The starting design is an antibody Fv modelled against a bacterial N-acetylmuramoyl-L-alanine amidase, an enzyme that cleaves cell-wall peptidoglycan. Every structure and binding outcome described here is computed rather than measured.

Target: MRTIKYIVLHCTATSQTTTIESIKRFWREKLGWKNVGYHYIIKADGEIVQLADLNTISNGVKGHNRYSVHIAYIGGVEKGKAVDNRTVHQKASQVKLLRELQAKYPTAEILGHRDLSPDLNGDGIISPHEWTKECPSFDVKQWLKEINF

Starting design: VH: DVQLQESGPSLVKPSQTLSLTCSVTGDLSALLYASWIRKFPGNRLEYMGYVSYFGDDGYNPSLKSRISITRDTSKNQYYLDLNSVTTEDTATYYCANLNFAYWGQGTLVTVSA VL: DIVLTQSPATLSVTPGNSVSLSCRASQSVGTNLHWYQQKSHESPRLLIKYASRRLSGIPSRFRGRGRGTRFRLSINSVETEDFGMYFCQQDDDYPPTFGGGTKLEIK

In silico complex, binder last:
């Protein structure tokens, strides 16, 4: 049983009509991955699809995967720009899934992909030049405060 | 380690279609999105449009009737077609990634009779 | 389309001095304003996203600020490598648009 330090929220960096099958093909065929990128994907209608068992390592954040659970919503980009385009159904499913995972991993910190970006110059500024710096296209910690999680 | 490279003809005649290719090598995560931007003589930059690896696209309304941006996922390539060109389409054409952090070297296309 | 007006068109400076470049938007873009450098025979180089967030590898002498319709890019103690064109770009509204540029040249 893996010790889990982080529950990490992602977006797929796609439009909301993108299929899980096409995303899985991209991982295998272009990135050469043997593992899936996320344990869970949440479709635009709110459906939660589990892609991997929680004891399996998935490839969500390089350098942190051994102790993380990764959740992605389909979306996060419109017209080539990072945006929070979560549907109301996706938001509800994120809350439901986070509650379930927090009960299973009570000490795990919930954060976004971009919150694990290194602070290379020590000034508290996370560099914005990589997609990992914008994913999941919203501020997870602020959102959880706003909804009284 | 992302490389974007534009290729195609450097000279196109008026009324023809300008066709360019953007090839992606290195870190293929950059295949998720490609945008086309052009720079006119006189240093004016114009965003032209984008396409995603998964087929989503969008175009600058000023070009919508003349432009097509497509991809071939098996070749790791993105394409720009600009129909019915005039001398005013003479520019250096760039492809770039999603957040415009990586740009190709650019290719100058001259439209001349 | 949102029009970005950059001023001055040309800015002459002796290396070691500091400069400030202006970008004004025709309507509010919030902080969705980004800065690029383009040197002769090179592609544009992204310097700053979201008005003030410097990209990794960009020297600290580059500083952006502003929100809404008024933005500035400062370069403290200009170095000889800094000469070239500077562009602002917005993506608050579609399509993204660029300013006309400021040429930074040696005095």
């Amino acid at each position: 049983m893996r010790t889990i330090k982080y529950i990490v929220l992602h977006c797929t960096a796609t439009s909301q009509t993108t299929t899980i099958e096409s995303i899985k093909r991209f991982w295998r065929e272009k990135l050469g991955w043997k593992n899936v990128g996320y344990h869970y994907i949440i479709k635009a209608d709110g459906e939660i699809v589990q892609l991997a068992d929680l004891n399996t390592i998935s490839n969500g954040v390089k350098g942190h995967n051994r102790y993380s659970v990764h959740i992605a919503y389909i979306g996060g980009v419109e017209k080539g720009k990072a945006v929070d385009n979560r549907t109301v159904h996706q938001k509800a499913s994120q809350v439901k899934l986070l509650r379930e995972l927090q009960a299973k991993y009570p000490t795990a910190e919930i954060l976004g992909h971009r919150d694990l970006s290194p602070d290379l110059n020590g000034d508290g500024i996370i560099s914005p030049h990589e997609w990992t710096k914008e994913c999941p296209s919203f501020d997870v910690k602020q959102w959880l405060k706003e909804i009284n999680f | 380690d992302v490389q974007l490279q534009e290729s195609g003809p450097s000279l196109v005649k008026p009324s023809q279609t300008l066709s360019l290719t953007c090839s992606v090598t290195g870190d293929l995560s950059a295949l998720l999105y490609a945008s086309w931007i052009r720079k006119f003589p006189g240093n004016r930059l114009e965003y032209m449009g984008y396409v995603s690896y998964f087929g989503d696209d969008g175009y600058n309304p000023s070009l919508k009737s003349r432009i097509s941006i497509t991809r071939d996922t098996s070749k790791n390539q993105y394409y720009l077609d600009l129909n019915s060109v005039t001398t005013e389409d003479t520019a250096t054409y760039y492809c770039a990634n999603l957040n415009f952090a990586y740009w190709g070297q650019g290719t100058l296309v001259t439209v001349s009779a | 389309d949102i029009v970005l007006t950059q001023s001055p068109a040309t800015l002459s400076v002796t290396p070691g001095n500091s400069v400030s470049l202006s970008c004004r938007a025709s309507q509010s873009v919030g902080t969705n304003l980004h800065w690029y450098q383009q040197k002769s025979h090179e592609s544009p180089r992204l310097l700053i996203k979201y008005a003030s967030r410097r990209l990794s590898g960009i020297p600290s002498r580059f500083r952006g600020r502003g929100r809404g319709t008024r933005f500035r890019l400062s370069i403290n103690s200009v170095e000889t490598e800094d000469f070239g064109m500077y562009f602002c770009q917005q993506d608050d509204d579609y399509p993204p648009t660029f300013g006309g540029g400021t040429k930074l040249e040696i005095k």

Residues are numbered sequentially along each chain, without a standard antibody scheme. Heavy-chain F54, in CDR-H2, lies against target T14, T18, S22, I23 and F26, while its neighbor Y53 covers target F26 and K30. Heavy-chain Y33 and Y50 and light-chain D91 and Y94 meet the target loop running from V77 to K81. CDR-L2 reaches target S127, P128 and E134. Each mutant is compared with the parent sequence, the best design up to that point.

## Light-chain 55

With light-chain L55→N, predicted binding is essentially unchanged. The CDR-L2 leucine rests on target P128, whereas the more polar asparagine finds no lasting partner. That contact seems to contribute little, and the parent sequence stays.

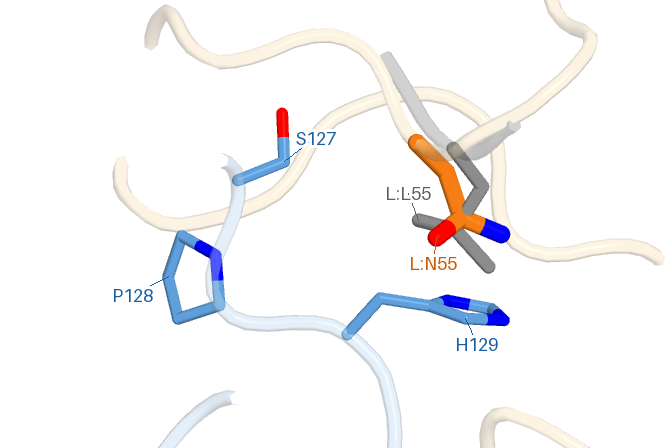
Light-chain L55→N near target S127, P128 and H129, with the old side chain gray, the new one orange and target residues blue. The close-ups each come from a single predicted structure, whose polar contacts are dashed; a bond that most other predictions lack is treated as absent in the text.

## Light-chain 56

Next door, light-chain S56→T makes no real difference to the calculation. Serine touches target S127; threonine instead makes a backbone-to-backbone hydrogen bond with target I126. The exchange appears even, so serine remains.

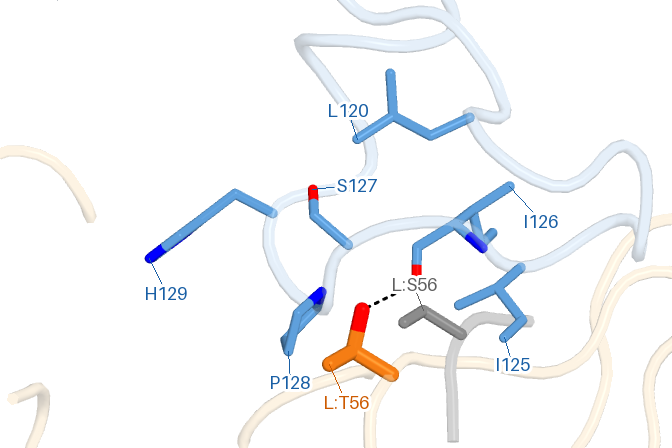
Light-chain S56→T beside target I126, S127 and P128.

## Heavy-chain 31 and 33

Heavy-chain L31→R/Y33→R is a far poorer predicted binder. In the parent sequence, this CDR-H1 leucine leans on target K30, and the tyrosine contacts target V77 and hydrogen-bonds to the backbone of target A13. The mutant cannot be placed reliably, so its contacts are unknown. Two added positive charges plausibly suit this lysine-rich surface badly, and both are dropped.

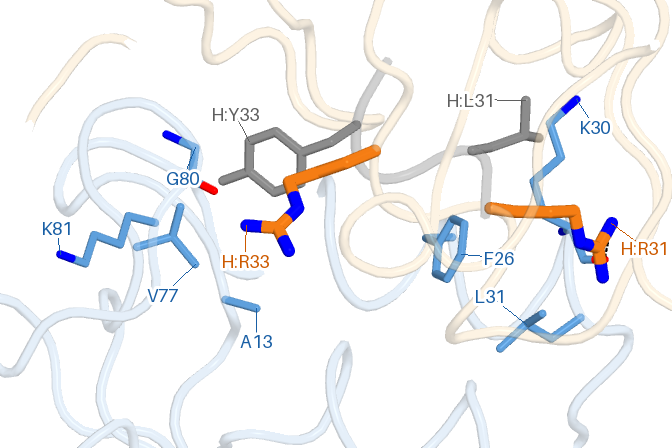
Heavy-chain L31→R/Y33→R with target A13, F26, K30 and V77.

## Heavy-chain 31 and light-chain 96

Heavy-chain L31→G/light-chain P96→W gives a predicted gain. Glycine gives up the contact with target K30. In CDR-L3, where proline had no regular partner, tryptophan lies against target K79 and K81; a broad aromatic ring is a good match for lysine's long carbon chain and charged tip. Heavy-chain N99 also gains a hydrogen bond to the backbone of target W131, and heavy-chain Y102 reaches target T132.

Tryptophan is the more obvious explanation, but glycine may help by loosening its loop. Both enter the parent sequence.

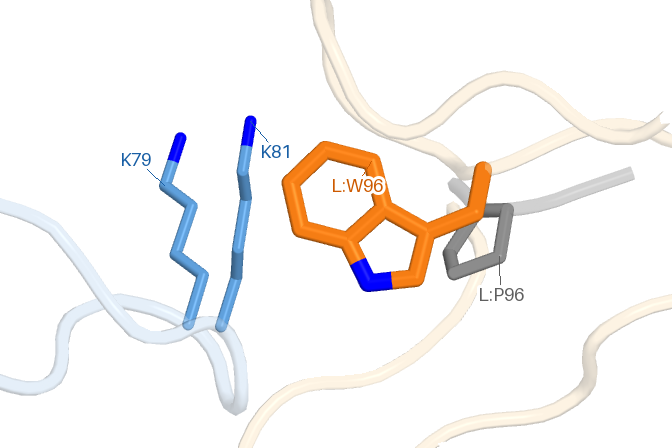
Light-chain P96→W with target K79 and K81.

## Light-chain 56 and 91

The calculation disfavors light-chain S56→R/D91→Q. Arginine keeps serine's current contact with target P128 and trades target S127 for L120. Glutamine preserves the packing and backbone hydrogen bond with target K81, but it is uncharged and loses the salt bridge. That is a likely cost, even though a new bridge forms between light-chain K49 and target E134. Neither replacement is kept.

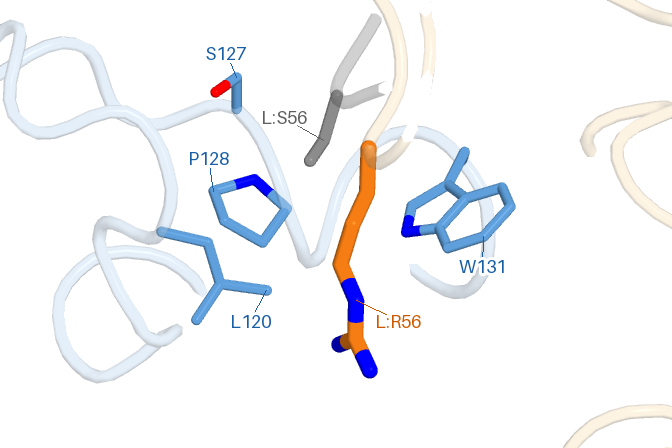
Light-chain S56→R among target L120, S127, P128 and W131.

## Heavy-chain 99 and 100

For heavy-chain N99→L/F100→Y, in CDR-H3, predicted binding is stronger. Asparagine touched target T132 and hydrogen-bonded to the backbone of target W131. Leucine instead nestles among target V77, K81, A82 and W131, largely greasy surroundings that suit it. Tyrosine also reaches target W131, where phenylalanine had no consistent contact.

Elsewhere, heavy-chain S29 meets target L31 and light-chain K49 pairs with target E134. Heavy-chain L98 lets go of target V77 and G80, and heavy-chain Y50 leaves target G80. Better nonpolar packing probably outweighs these losses, and both replacements carry forward.

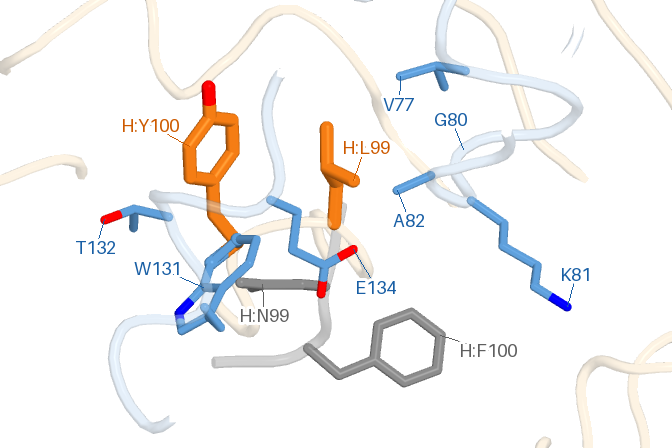
Heavy-chain N99→L/F100→Y with target V77, K81, A82 and W131.

## Heavy-chain 29 and light-chain 94

Heavy-chain S29→D/light-chain Y94→L brings a predicted loss. Serine sat against target L31, while aspartate only grazes target F26 and L31, poor company for a charge. The new leucine still contacts target K79, but without tyrosine's aromatic face. Either could be responsible. Extra contacts from heavy-chain L99 and light-chain K49 do not compensate, and the parent sequence stands.

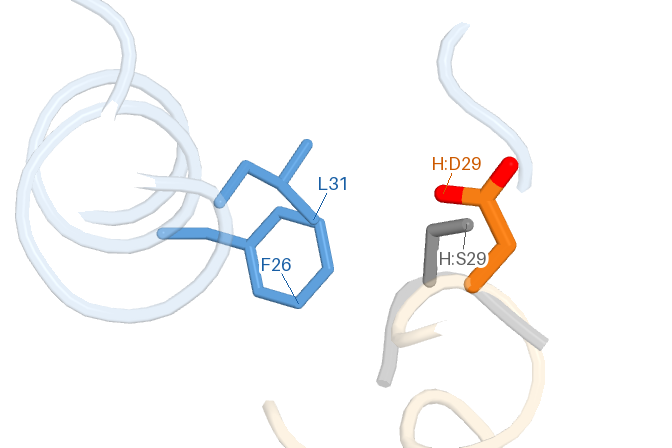
Heavy-chain S29→D near target F26 and L31.

## Heavy-chain 100 and 101

Heavy-chain Y100→F/A101→H is a poorer predicted binder. Histidine reaches target E130, which alanine did not, but the restored phenylalanine loses tyrosine's contact with target W131. Heavy-chain L99 also slips off target V77 and A82 as heavy-chain L98 returns to target V77 and G80. This hints that tyrosine helps hold the loop in position, though histidine could equally be disturbing it. Both are discarded.

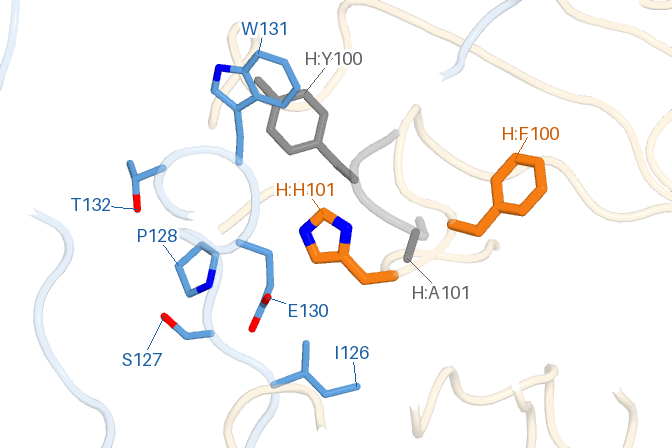
Heavy-chain Y100→F/A101→H beside target E130 and W131.

## Heavy-chain 101

On its own, heavy-chain A101→W leaves predicted binding about level. Tryptophan adds a contact with target E130, and light-chain K49 forms a salt bridge with that same glutamate, but light-chain Y50 loses its hydrogen bond and packing with target E134. There is apparently room for bulk here without net benefit, so alanine stays.

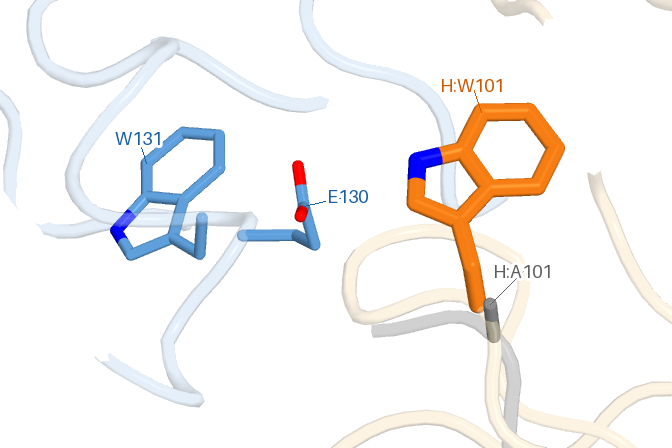
Heavy-chain A101→W next to target E130 and W131.

## Heavy-chain 28 and light-chain 49

Heavy-chain L28→E/light-chain K49→Y produces a large predicted loss. Glutamate keeps leucine's contact with target K30 and adds target L31, yet forms no salt bridge, while heavy-chain S29 loses target L31. At the light-chain framework position, tyrosine merely brushes target I126 and E134, where lysine had paired with E134. Losing that charge pair may matter, as may placing an acid beside a leucine. The parent sequence is retained.

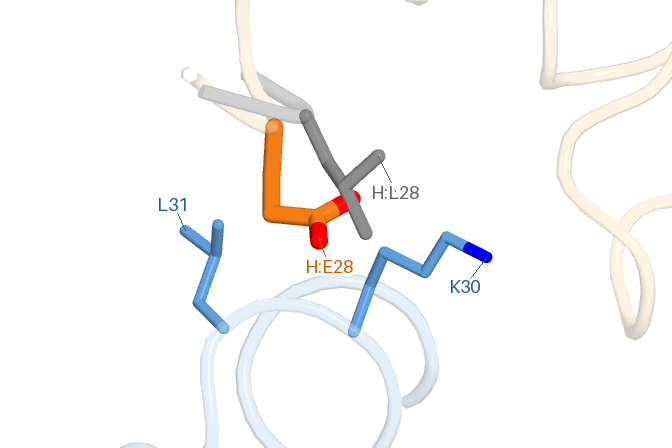
Heavy-chain L28→E with target K30 and L31.

## Position 54 in both chains

Predicted binding is much weaker with heavy-chain F54→T/light-chain R54→D. Small, polar threonine reaches only target T18 and S22, giving up phenylalanine's contacts with target T14, I23 and F26. Heavy-chain Y53 shifts from target K30 to T14. The light-chain position has no persistent target contact either way, so the missing ring is the likelier cause, although the charge reversal could act indirectly. Neither is adopted.

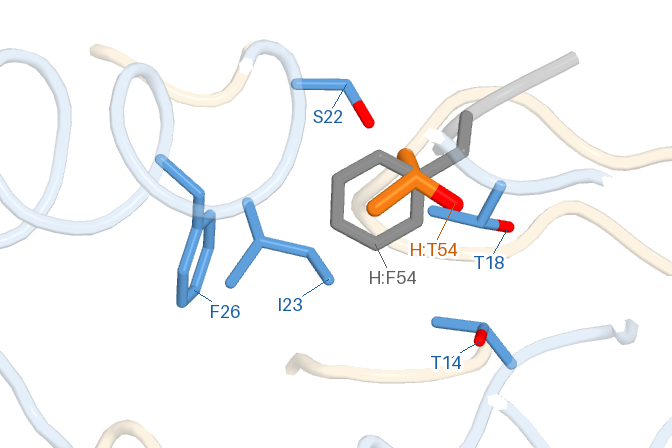
Heavy-chain F54→T against target T14, T18, S22, I23 and F26.

## Heavy-chain 53 and 99

Heavy-chain Y53→L/L99→P is strongly disfavored by the calculation, which finds no trustworthy arrangement for the complex. The pair alters two well-packed sites at once: tyrosine on target F26 and K30, and leucine among target V77, K81, A82 and W131. Proline also restricts the backbone and may distort CDR-H3, but the blame cannot be divided. The parent sequence is unchanged.

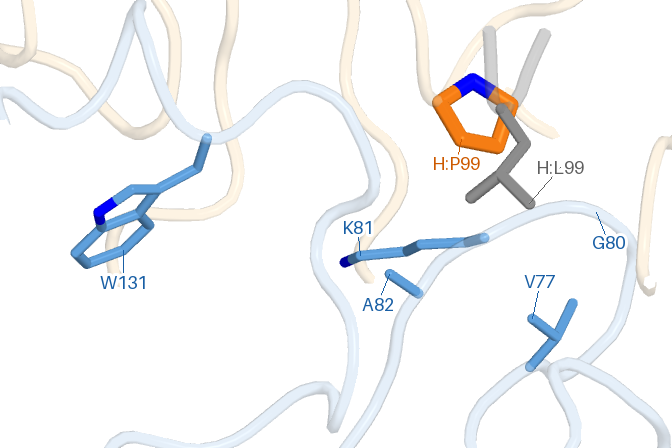
Heavy-chain L99→P near target V77, K81, A82 and W131.

## Heavy-chain 32

Heavy-chain L32→D is a better predicted binder. Leucine lay on target F26, whereas aspartate only skims target K30, so its own contacts do not explain the gain. The surrounding CDR-H1 contacts change, however. Heavy-chain D27 now forms a salt bridge with target K30 and touches target L31, and heavy-chain S29 moves from target L31 to W33. Heavy-chain L28 leaves target K30, and heavy-chain Y33 loses its hydrogen bond to target A13.

The benefit probably comes from reseating the loop, perhaps helped by negative charge near the lysine. Aspartate joins the parent sequence.

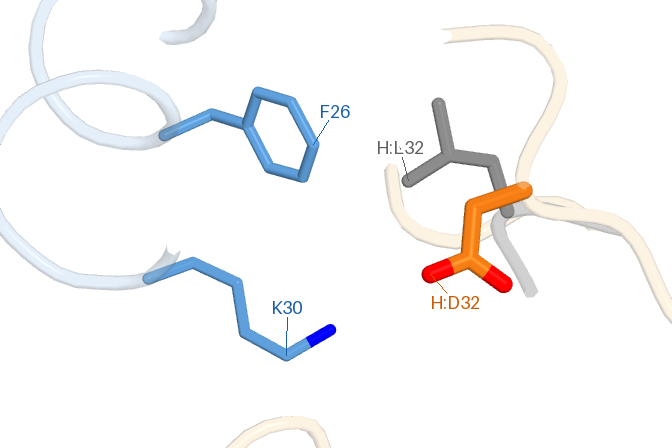
Heavy-chain L32→D beside target F26 and K30.

## Heavy-chain 54 and light-chain 92

With heavy-chain F54→Y/light-chain D92→E, predicted binding weakens. Tyrosine contacts the same target residues as phenylalanine, and glutamate, like aspartate, hardly reaches target K81. Farther away, heavy-chain D27 loses target K30 and L31, and heavy-chain S29 loses target W33. The added hydroxyl might nudge the heavy chain out of place, but the local contacts offer no clear explanation. Both replacements are set aside.

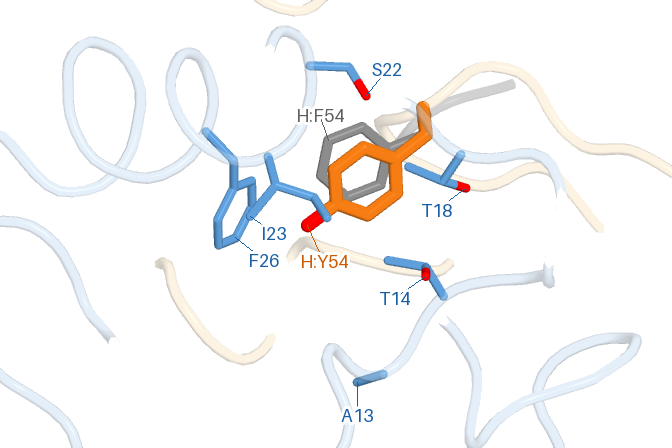
Heavy-chain F54→Y with target T14, T18, S22, I23 and F26.

## What the target wants

The best design carries heavy-chain L31→G/L32→D/N99→L/F100→Y and light-chain P96→W. It is a far better predicted binder than the start, with a confidently modelled interface.

Final design: VH: DVQLQESGPSLVKPSQTLSLTCSVTGDLSAGDYASWIRKFPGNRLEYMGYVSYFGDDGYNPSLKSRISITRDTSKNQYYLDLNSVTTEDTATYYCANLLYAYWGQGTLVTVSA VL: DIVLTQSPATLSVTPGNSVSLSCRASQSVGTNLHWYQQKSHESPRLLIKYASRRLSGIPSRFRGRGRGTRFRLSINSVETEDFGMYFCQQDDDYPWTFGGGTKLEIK

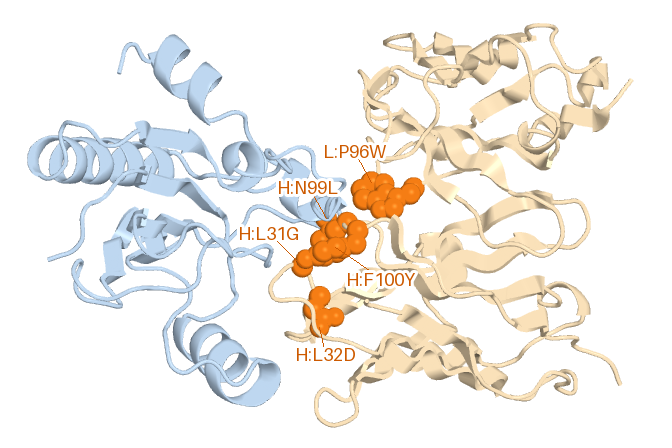
The whole final complex, with the target pale blue, the binder pale orange and side chains that differ from the start as orange spheres.

The predictions favor nonpolar and aromatic side chains at the core. Heavy-chain F54 and Y53 cover the patch around target F26, heavy-chain L99 sits between target V77 and W131, and heavy-chain Y100 adds a ring against target W131. Light-chain Y94 lies along target K79, and light-chain W96 along both K79 and K81. Around these, the calculations favor matched charges: heavy-chain D27 with target K30, supported indirectly by aspartate at heavy-chain 32; light-chain D91 with target K81; and light-chain K49 with target E134.

Light-chain 55 and 56 and heavy-chain 101 tolerate some change without predicted benefit. Most other evidence comes from paired replacements, so the warnings are provisional: avoid arginines in CDR-H1, proline at heavy-chain 99, smaller or more polar residues at heavy-chain 54, and replacements that remove the salt bridges.